Biochemist: We have a nanobody against a DUF3151 family protein from Actinomycetota.

Target: MHLASRIASGDDGARRLAVGLAPRSSLVWWACGISTNDEVARYAAFRVGYHRGLDSLRANGWRGSGFVRWTHPGNLGFLRCLLGVQFAAGLLGEVDEQERCRLFLLQLDPSGVPVEEAARFGETFR

Starting design: DVQLQASGGGSVQAGGSLRLSCVASQNIFTIFWMGWYRQVPGSQRERVALILDDKTSYAGSVEGRFTISRDNAKNSIYLQMNNLKPEDSAVYYCRAFKYRSYWGQGTQVTVSS

Co-folded model of the target and the binder:
């Protein structure tokens, strides 16, 4: 069975294995975050994926002011995790962090969150 | 918590029109997106239309016939359904996503041929 399918089904062993194999992948941490109902664990997963994505951006020359657009597939893991932090932080009452993430997403891509990405994200949180 | 009240369903002949309304208990500018879903018995709910700021998205089966809109002053979204077909018959649900999903109770739409 494909490891991603096992993570999506909520298999705790698959989540641990995936993180061990690709701990720097924002997409792996995003998958972990969307596959759990524990609000704190979800926030933690998105937070890690967000920071892994920042590390990758900086390693590839990003200096904090360039665009990071949703239309580039390589950015999806990072952007999805940042969107995840926005809403997970808001759910836990961190309204300042929620607003920071919202504004940061707009700085990165002024076109805003694509409607299909917003739908995908919201639909996974039931 | 966001509470949603959907209304405007009913019975209509094929080719007819209906307008659904959904009123939110909060200012909808604080809600990330809202949308309409529908469900026939024995099937999962399917997305019909979604609105995020000025962006909209529609299921292919309703594109060109249905229009989602919002009225911030009334904390409401609407679904204008034109040229209705029997396959549009379903329970229609309003959905809002803020930090999690919130659902309305649904309103029945029945289209007779």
């Amino acid at each position: 069975m494909h490891l991603a399918s096992r993570i999506a089904s909520g298999d705790d062993g698959a989540r641990r294995l995936a993180v061990g194999l690709a701990p720097r992948s924002s997409l792996v941490w995003w998958a972990c975050g969307i596959s759990t109902n524990d609000e704190v664990a979800r926030y933690a997963a998105f937070r890690v994926g967000y920071h892994r994505g920042l590390d990758s951006l900086r390693a590839n020359g990003w200096r904090g002011s360039g665009f990071v657009r949703w239309t580039h597939p390589g950015n999806l893991g990072f952007l999805r995790c940042l969107l995840g932090v926005q809403f997970a932080a808001g759910l836990l009452g961190e309204v300042d962090e929620q607003e920071r993430c919202r504004l940061f997403l707009l700085q990165l891509d002024p076109s805003g969150v694509p409607v299909e990405e917003a739908a995908r994200f919201g639909e996974t949180f039931r | 918590d966001v509470q949603l009240q959907a209304s405007g369903g009913g019975s209509v002949q094929a080719g007819g029109s209906l307008r659904l309304s959904c009123v939110a208990s909060q200012n909808i500018f604080t809600i990330f997106w809202m949308g309409w879903y529908r469900q026939v018995p024995g099937s999962q709910r399917e997305r019909v239309a979604l609105i995020l700021d000025d962006k909209t998205s529609y299921a292919g089966s309703v594109e060109g016939r249905f229009t989602i809109s919002r009225d911030n002053a009334k904390n409401s979204i609407y679904l204008q359904m034109n040229n209705l077909k029997p396959e549009d018959s379903a329970v229609y649900y309003c959905r809002a996503f803020k930090y999690r999903s919130y659902w309305g109770q649904g309103t029945q739409v029945t289209v007779s041929s």

How does it sit?

Structural biologist: The structures are computed, and every outcome comes from prediction rather than an assay. Numbering runs sequentially along each chain, not by an antibody scheme. The binder's F32, W33 and F97 cover a largely nonpolar helical surface around target F87, A118 and G122. Its CDR2 meets target V115 and the preceding loop, while framework Y37 and R47 engage target E123.

Biochemist: Start with R to P at position 95, in the binder's CDR3.

Structural biologist: Predicted binding is essentially unchanged. The arginine hydrogen-bonds to the backbone of target G122 and touches E123, whereas proline makes no lasting contact. Those interactions look dispensable, and the starting design remains the incumbent, our best so far.

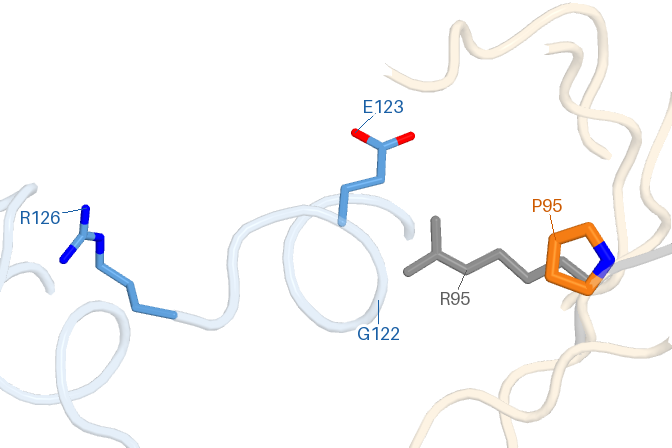
R to P at position 95 near target G122 and E123, with the old side chain gray, the new one orange and target residues blue. Each close-up shows one of several predicted models, with close polar atoms joined by dashes; the text counts only contacts that most of the models share.

Biochemist: What about K to P at position 55, in CDR2, with Y to F at position 99?

Structural biologist: That is expected to hurt. Proline touches target V115 but gives up lysine's hydrogen bonds to the S111 and V113 backbone. Phenylalanine, in CDR3, adds contact with target F87 but lacks the hydroxyl to bond with Q98. Either loss could matter.

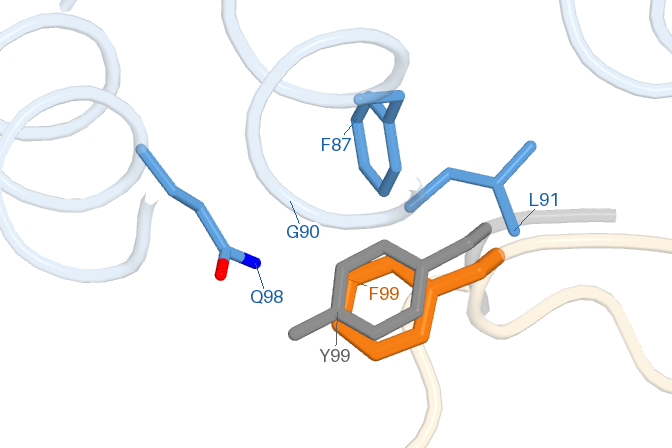
Y to F at position 99, with target F87, G90, L91 and Q98.

Biochemist: Take R to S at position 95, F to L at position 97 and S to Y at position 101.

Structural biologist: This CDR3 mutant is predicted to bind far more weakly, and its placement is uncertain. F97 normally lies against target F87, F121, G122 and F125, which leucine may cover poorly. Tyrosine also adds bulk where serine only grazes the target.

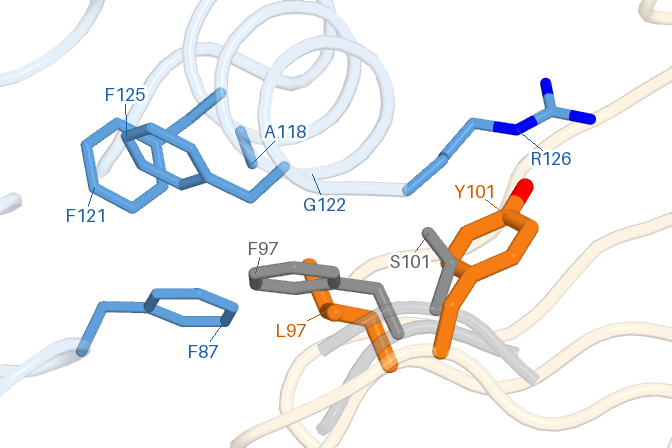
F to L at position 97 and S to Y at position 101, near target F87, F121 and F125.

Biochemist: And W to L at position 33, in CDR1, plus R to G at position 100?

Structural biologist: Predicted binding is greatly reduced. Leucine still touches target A118 and A119, but loses tryptophan's contact with G122 and hydrogen bond to the A118 backbone. Glycine removes a CDR3 salt bridge to target E39, and several other contacts slip. The two effects can't be separated.

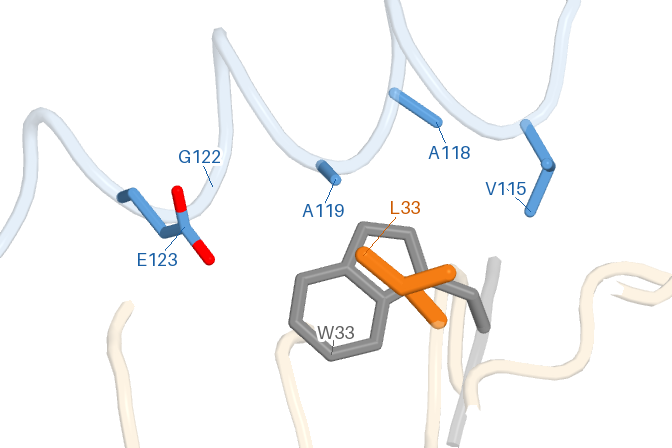
W to L at position 33, beside target A118, A119 and G122.

Biochemist: How about S to A at position 57, F to W at position 97 and S to G at position 101?

Structural biologist: Together they are expected to hurt. Alanine, in CDR2, keeps target V115 but cannot hydrogen-bond to E116, and binder R47 loses its salt bridge there. Tryptophan keeps phenylalanine's partners and glycine hardly reaches the target, so no single cause stands out.

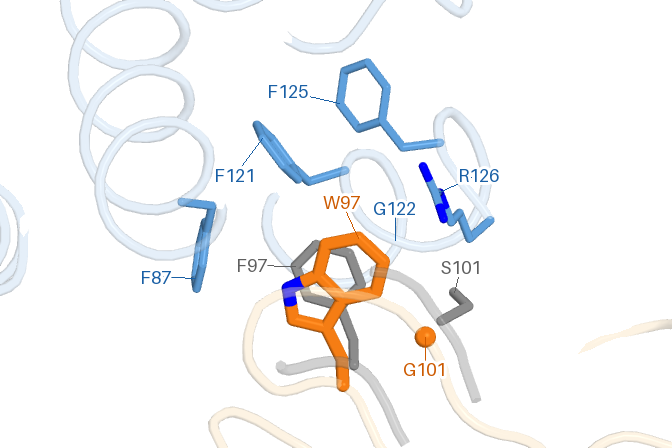
F to W at position 97 and S to G at position 101, with target F87, F121, F125 and R126.

Biochemist: What does L to M at position 52 do?

Structural biologist: Predicted binding is improved, and this mutant becomes the incumbent. Leucine in this CDR2 position touches target V115, while methionine also reaches A118. Its longer, flexible chain probably fits that nonpolar patch better in this background.

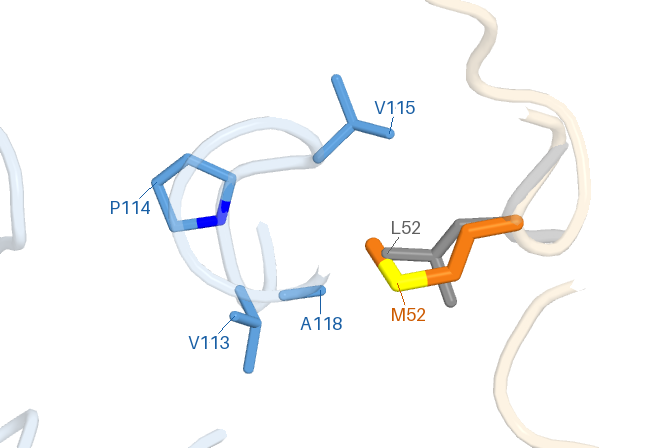
L to M at position 52, beside target V115 and A118.

Biochemist: Then Y to R at position 99?

Structural biologist: Predicted binding stays about level, so the incumbent stands. Arginine, like tyrosine, lies along target G90 and L91 and hydrogen-bonds to Q98. An aromatic ring seems unnecessary here.

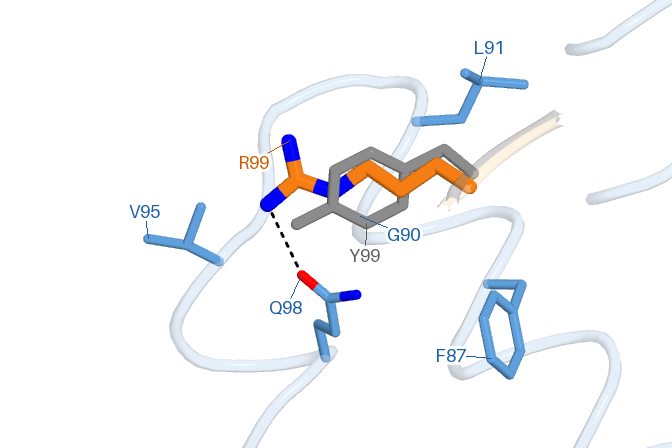
Y to R at position 99, with target G90, L91 and Q98.

Biochemist: Consider F to W at position 32, in CDR1, with Y to L at position 99.

Structural biologist: The pair is expected to make little difference and isn't kept. Tryptophan extends beyond target F87 and A118 to L83, V113 and F121. Leucine gains target F87 but loses Q98. The changes may cancel, or both may simply be tolerated.

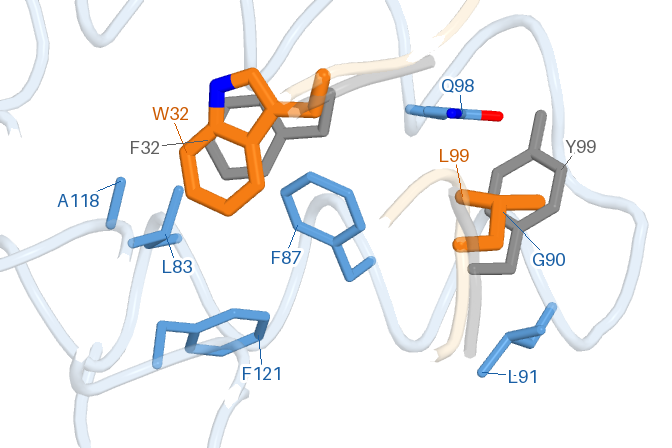
F to W at position 32 and Y to L at position 99, near target L83, F87, L91 and F121.

Biochemist: What about T to S at position 30, M to L at position 52 and S to D at position 57?

Structural biologist: This mutant is predicted to bind more weakly. Position 30, in CDR1, has no lasting contact either way. Leucine gives up target A118, undoing the earlier gain, and aspartate trades a hydrogen bond with target E116 for probable charge repulsion. Binder R47 also loses its bridge to E116.

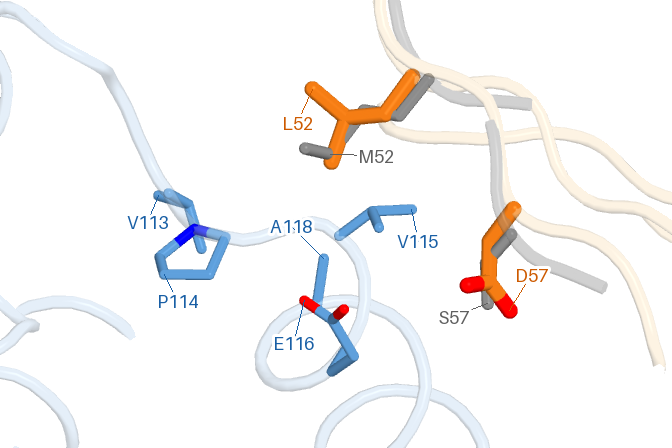
M to L at position 52 and S to D at position 57, near target V115, E116 and A118.

Biochemist: And K to E at position 55?

Structural biologist: That alone is expected to hurt badly, leaving no reliable binding arrangement. Lysine donates hydrogen bonds to the backbone of target S111 and V113. Glutamate cannot, and its negative charge would presumably sit poorly among those carbonyl oxygens.

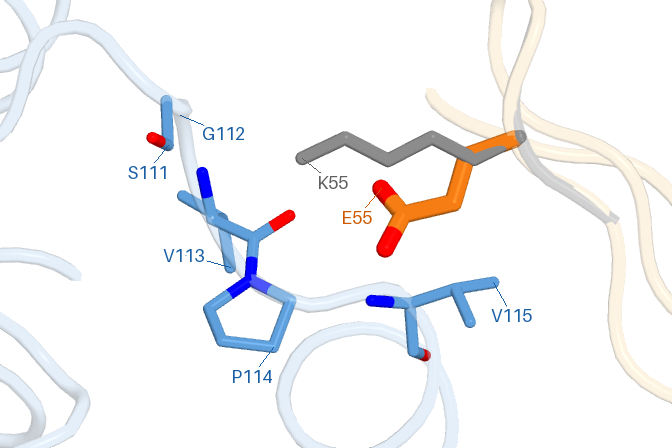
K to E at position 55, overlaid on the earlier design's pose beside target S111, G112 and V113.

Biochemist: Take F to Y at position 32, R to I at position 95 and Y to R at position 99.

Structural biologist: Predicted binding is about the same, and the incumbent stays. Tyrosine keeps target F87 and A118, and the new arginine preserves the bond to Q98. Isoleucine merely brushes target G122, again suggesting that binder R95 contributes little.

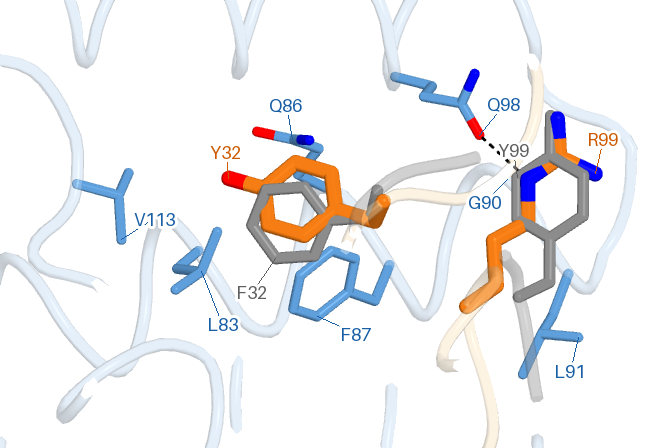
F to Y at position 32 and Y to R at position 99, with target F87, L91 and Q98.

Biochemist: How does the binder take W to R at position 33, M to Y at position 52 and S to Y at position 57?

Structural biologist: Predicted binding is sharply reduced, with no clear docking position. Arginine puts a charge where tryptophan covers target A118, A119 and G122, and the tyrosines may crowd target V115. Any of these could be responsible.

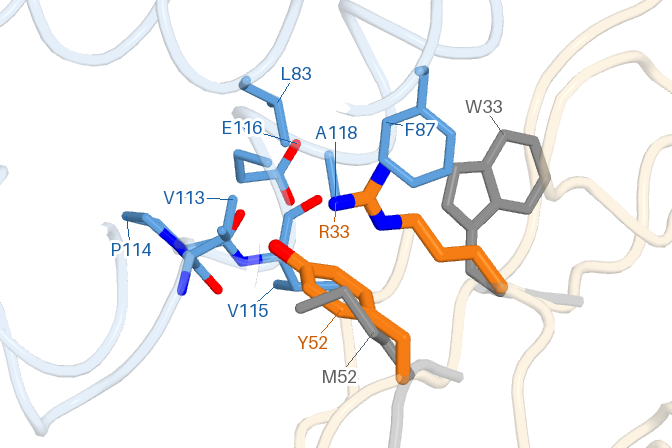
W to R at position 33 and M to Y at position 52, overlaid on the earlier design's pose near target V115 and A118.

Biochemist: What of L to F at position 50, in CDR2, with F to R at position 97?

Structural biologist: The mutant is predicted to bind much more weakly, and its position can't be trusted. Arginine would bring charge among the target's phenylalanines, which seems costly. The new ring may also be too large where leucine meets target A119.

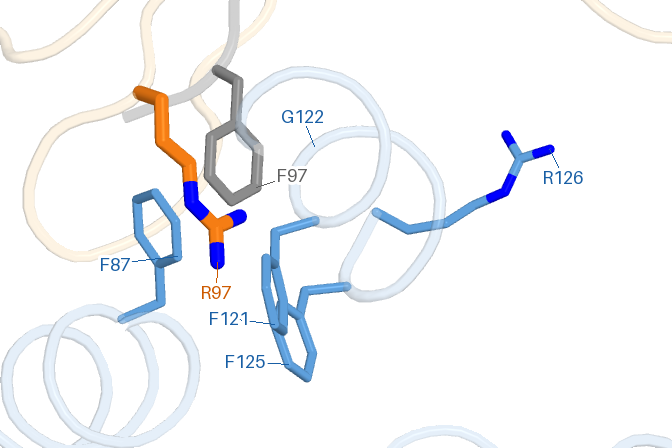
F to R at position 97, among target F87, F121 and F125.

Biochemist: Now K to L at position 55 and S to Y at position 57.

Structural biologist: These are expected to hurt a great deal, and no convincing complex emerges. Leucine cannot replace lysine's hydrogen bonds to the target loop, and a rigid tyrosine may not fit where serine meets target V115 and E116.

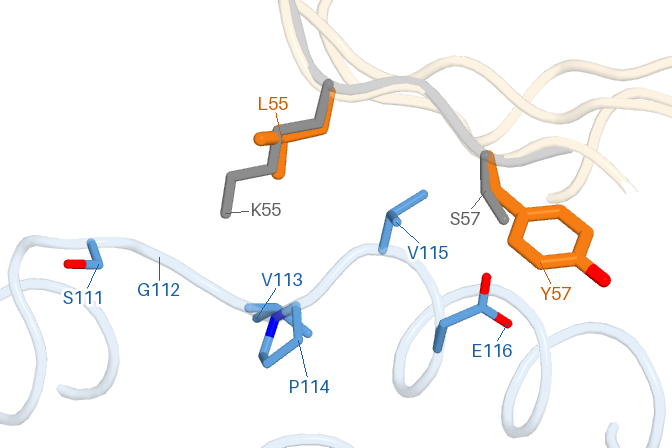
K to L at position 55 and S to Y at position 57, overlaid on the earlier design's pose along target S111 to E116.

Biochemist: And F to M at position 32 with F to W at position 97?

Structural biologist: Predicted binding is greatly reduced. Methionine keeps target F87 but loses A118, tryptophan loses F87, and binder Y37 lets go of target E123. The original rings may fit this surface as a pair.

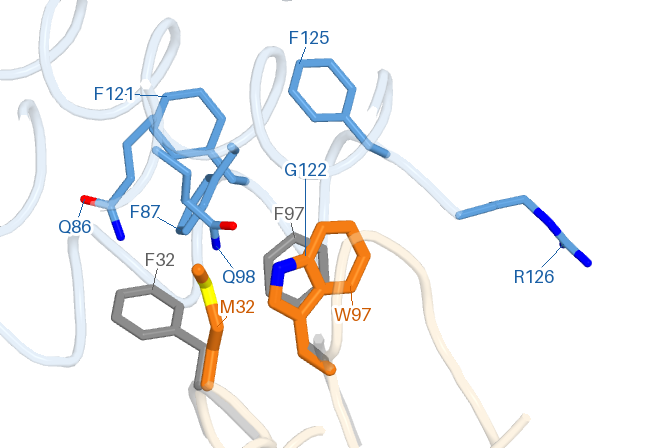
F to M at position 32 and F to W at position 97, around target F87, F121 and F125.

Biochemist: What happens with S to M at position 57 and S to P at position 101?

Structural biologist: This mutant is predicted to bind more tightly and takes over as incumbent. Methionine lies against target V115 and E116 without serine's hydrogen bond, and proline gains target F125. Binder R47, Y99 and R100 pick up target A119, F87 and L91, respectively. The added packing apparently outweighs losing the R47 bridge to E116 and the W33 contact with G122, though neither mutation can be credited alone.

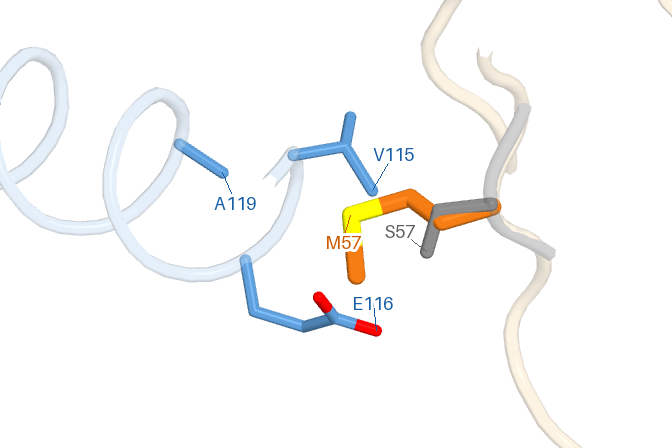
S to M at position 57, with target V115, E116 and A119.

Biochemist: Consider F to E at position 29, M to L at position 52 and Y to N at position 99.

Structural biologist: Predicted binding is improved, and all three pass into the new incumbent. Asparagine gives up target F87, keeps G90 and L91, and restores a hydrogen bond to Q98 that tyrosine no longer makes. That may contribute, but the contacts don't fully explain the gain: position 29, in CDR1, has no lasting partner either way, and leucine loses target A118.

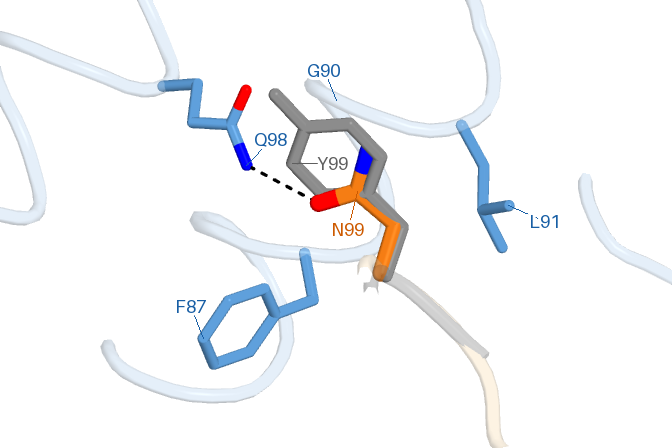
Y to N at position 99, beside target G90, L91 and Q98.

Biochemist: How about F to N at position 32 and F to D at position 97?

Structural biologist: They are expected to hurt severely, leaving the binder's placement unresolved. Both rings normally touch target F87, and small polar replacements probably cannot cover that greasy surface.

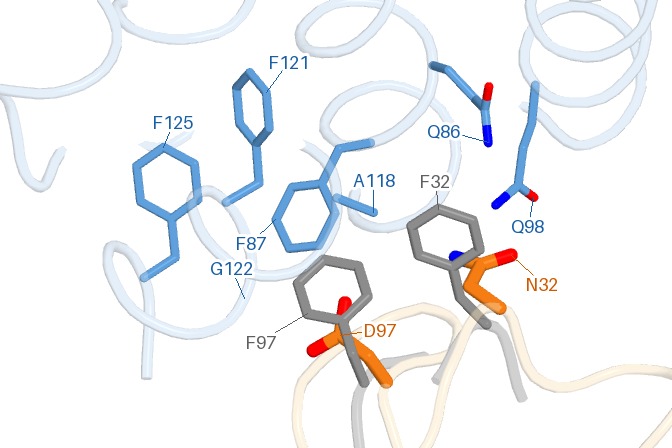
F to N at position 32 and F to D at position 97, near target F87, A118 and F121.

Biochemist: And L to I at position 52, F to W at position 97 and N to D at position 99?

Structural biologist: Predicted binding is much reduced, with no dependable arrangement. Isoleucine changes the shape against target V115, and aspartate adds charge beside target L91 and Q98. Tryptophan at 97 is a suspect, since every mutant carrying it fares worse, but it never appears alone.

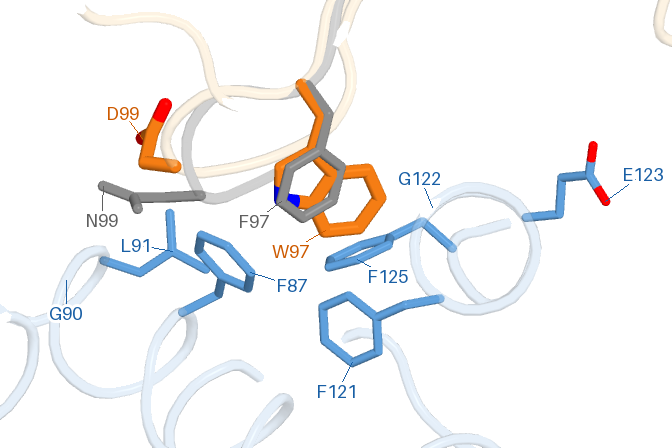
F to W at position 97 and N to D at position 99, overlaid on the earlier design's pose near target F87, L91 and F125.

Biochemist: Which design comes out best overall?

Structural biologist: The incumbent carrying E29, M57, N99 and P101, with position 52 back to leucine. It is predicted to bind far more tightly than the start, with a confidently modelled interface.

Final design: DVQLQASGGGSVQAGGSLRLSCVASQNIETIFWMGWYRQVPGSQRERVALILDDKTMYAGSVEGRFTISRDNAKNSIYLQMNNLKPEDSAVYYCRAFKNRPYWGQGTQVTVSS

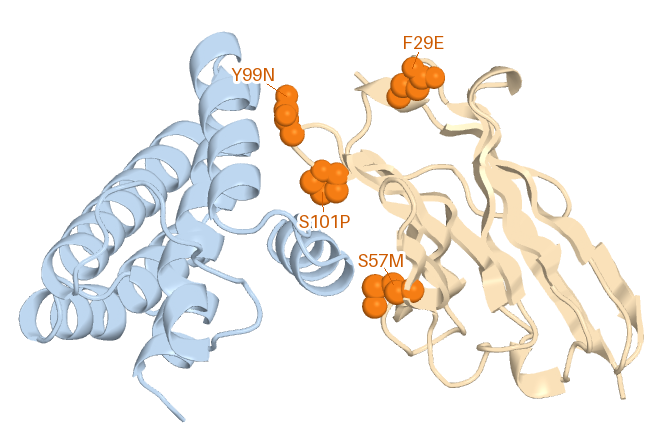
The whole final complex, with the target pale blue, the binder pale orange and side chains that differ from the start as orange spheres.

Biochemist: So what does this target want from a binder?

Structural biologist: The predictions favor aromatic cover for its nonpolar helices: phenylalanine at binder position 97 against target F87, F121 and F125, an aromatic ring at 32, and tryptophan at 33 over target A118. They favor lysine at 55 for the target's loop backbone, and leucine or methionine at 50, 52 and 57 around target V115 and A119. Binder Y37 and R47 hold target E123 in the final model, though neither is varied.

In CDR3, position 95 is tolerant, and 99 accepts several side chains, with the best design using a hydrogen-bonding partner for target Q98. Proline at 101, paired with methionine at 57, is favored too.

The clearest thing to avoid is glutamate at 55. With less certainty, because those mutations come in groups, the predictions also argue against replacing W33 or F97, a nonaromatic residue at 32, aspartate at 57 and bulky rings in CDR2.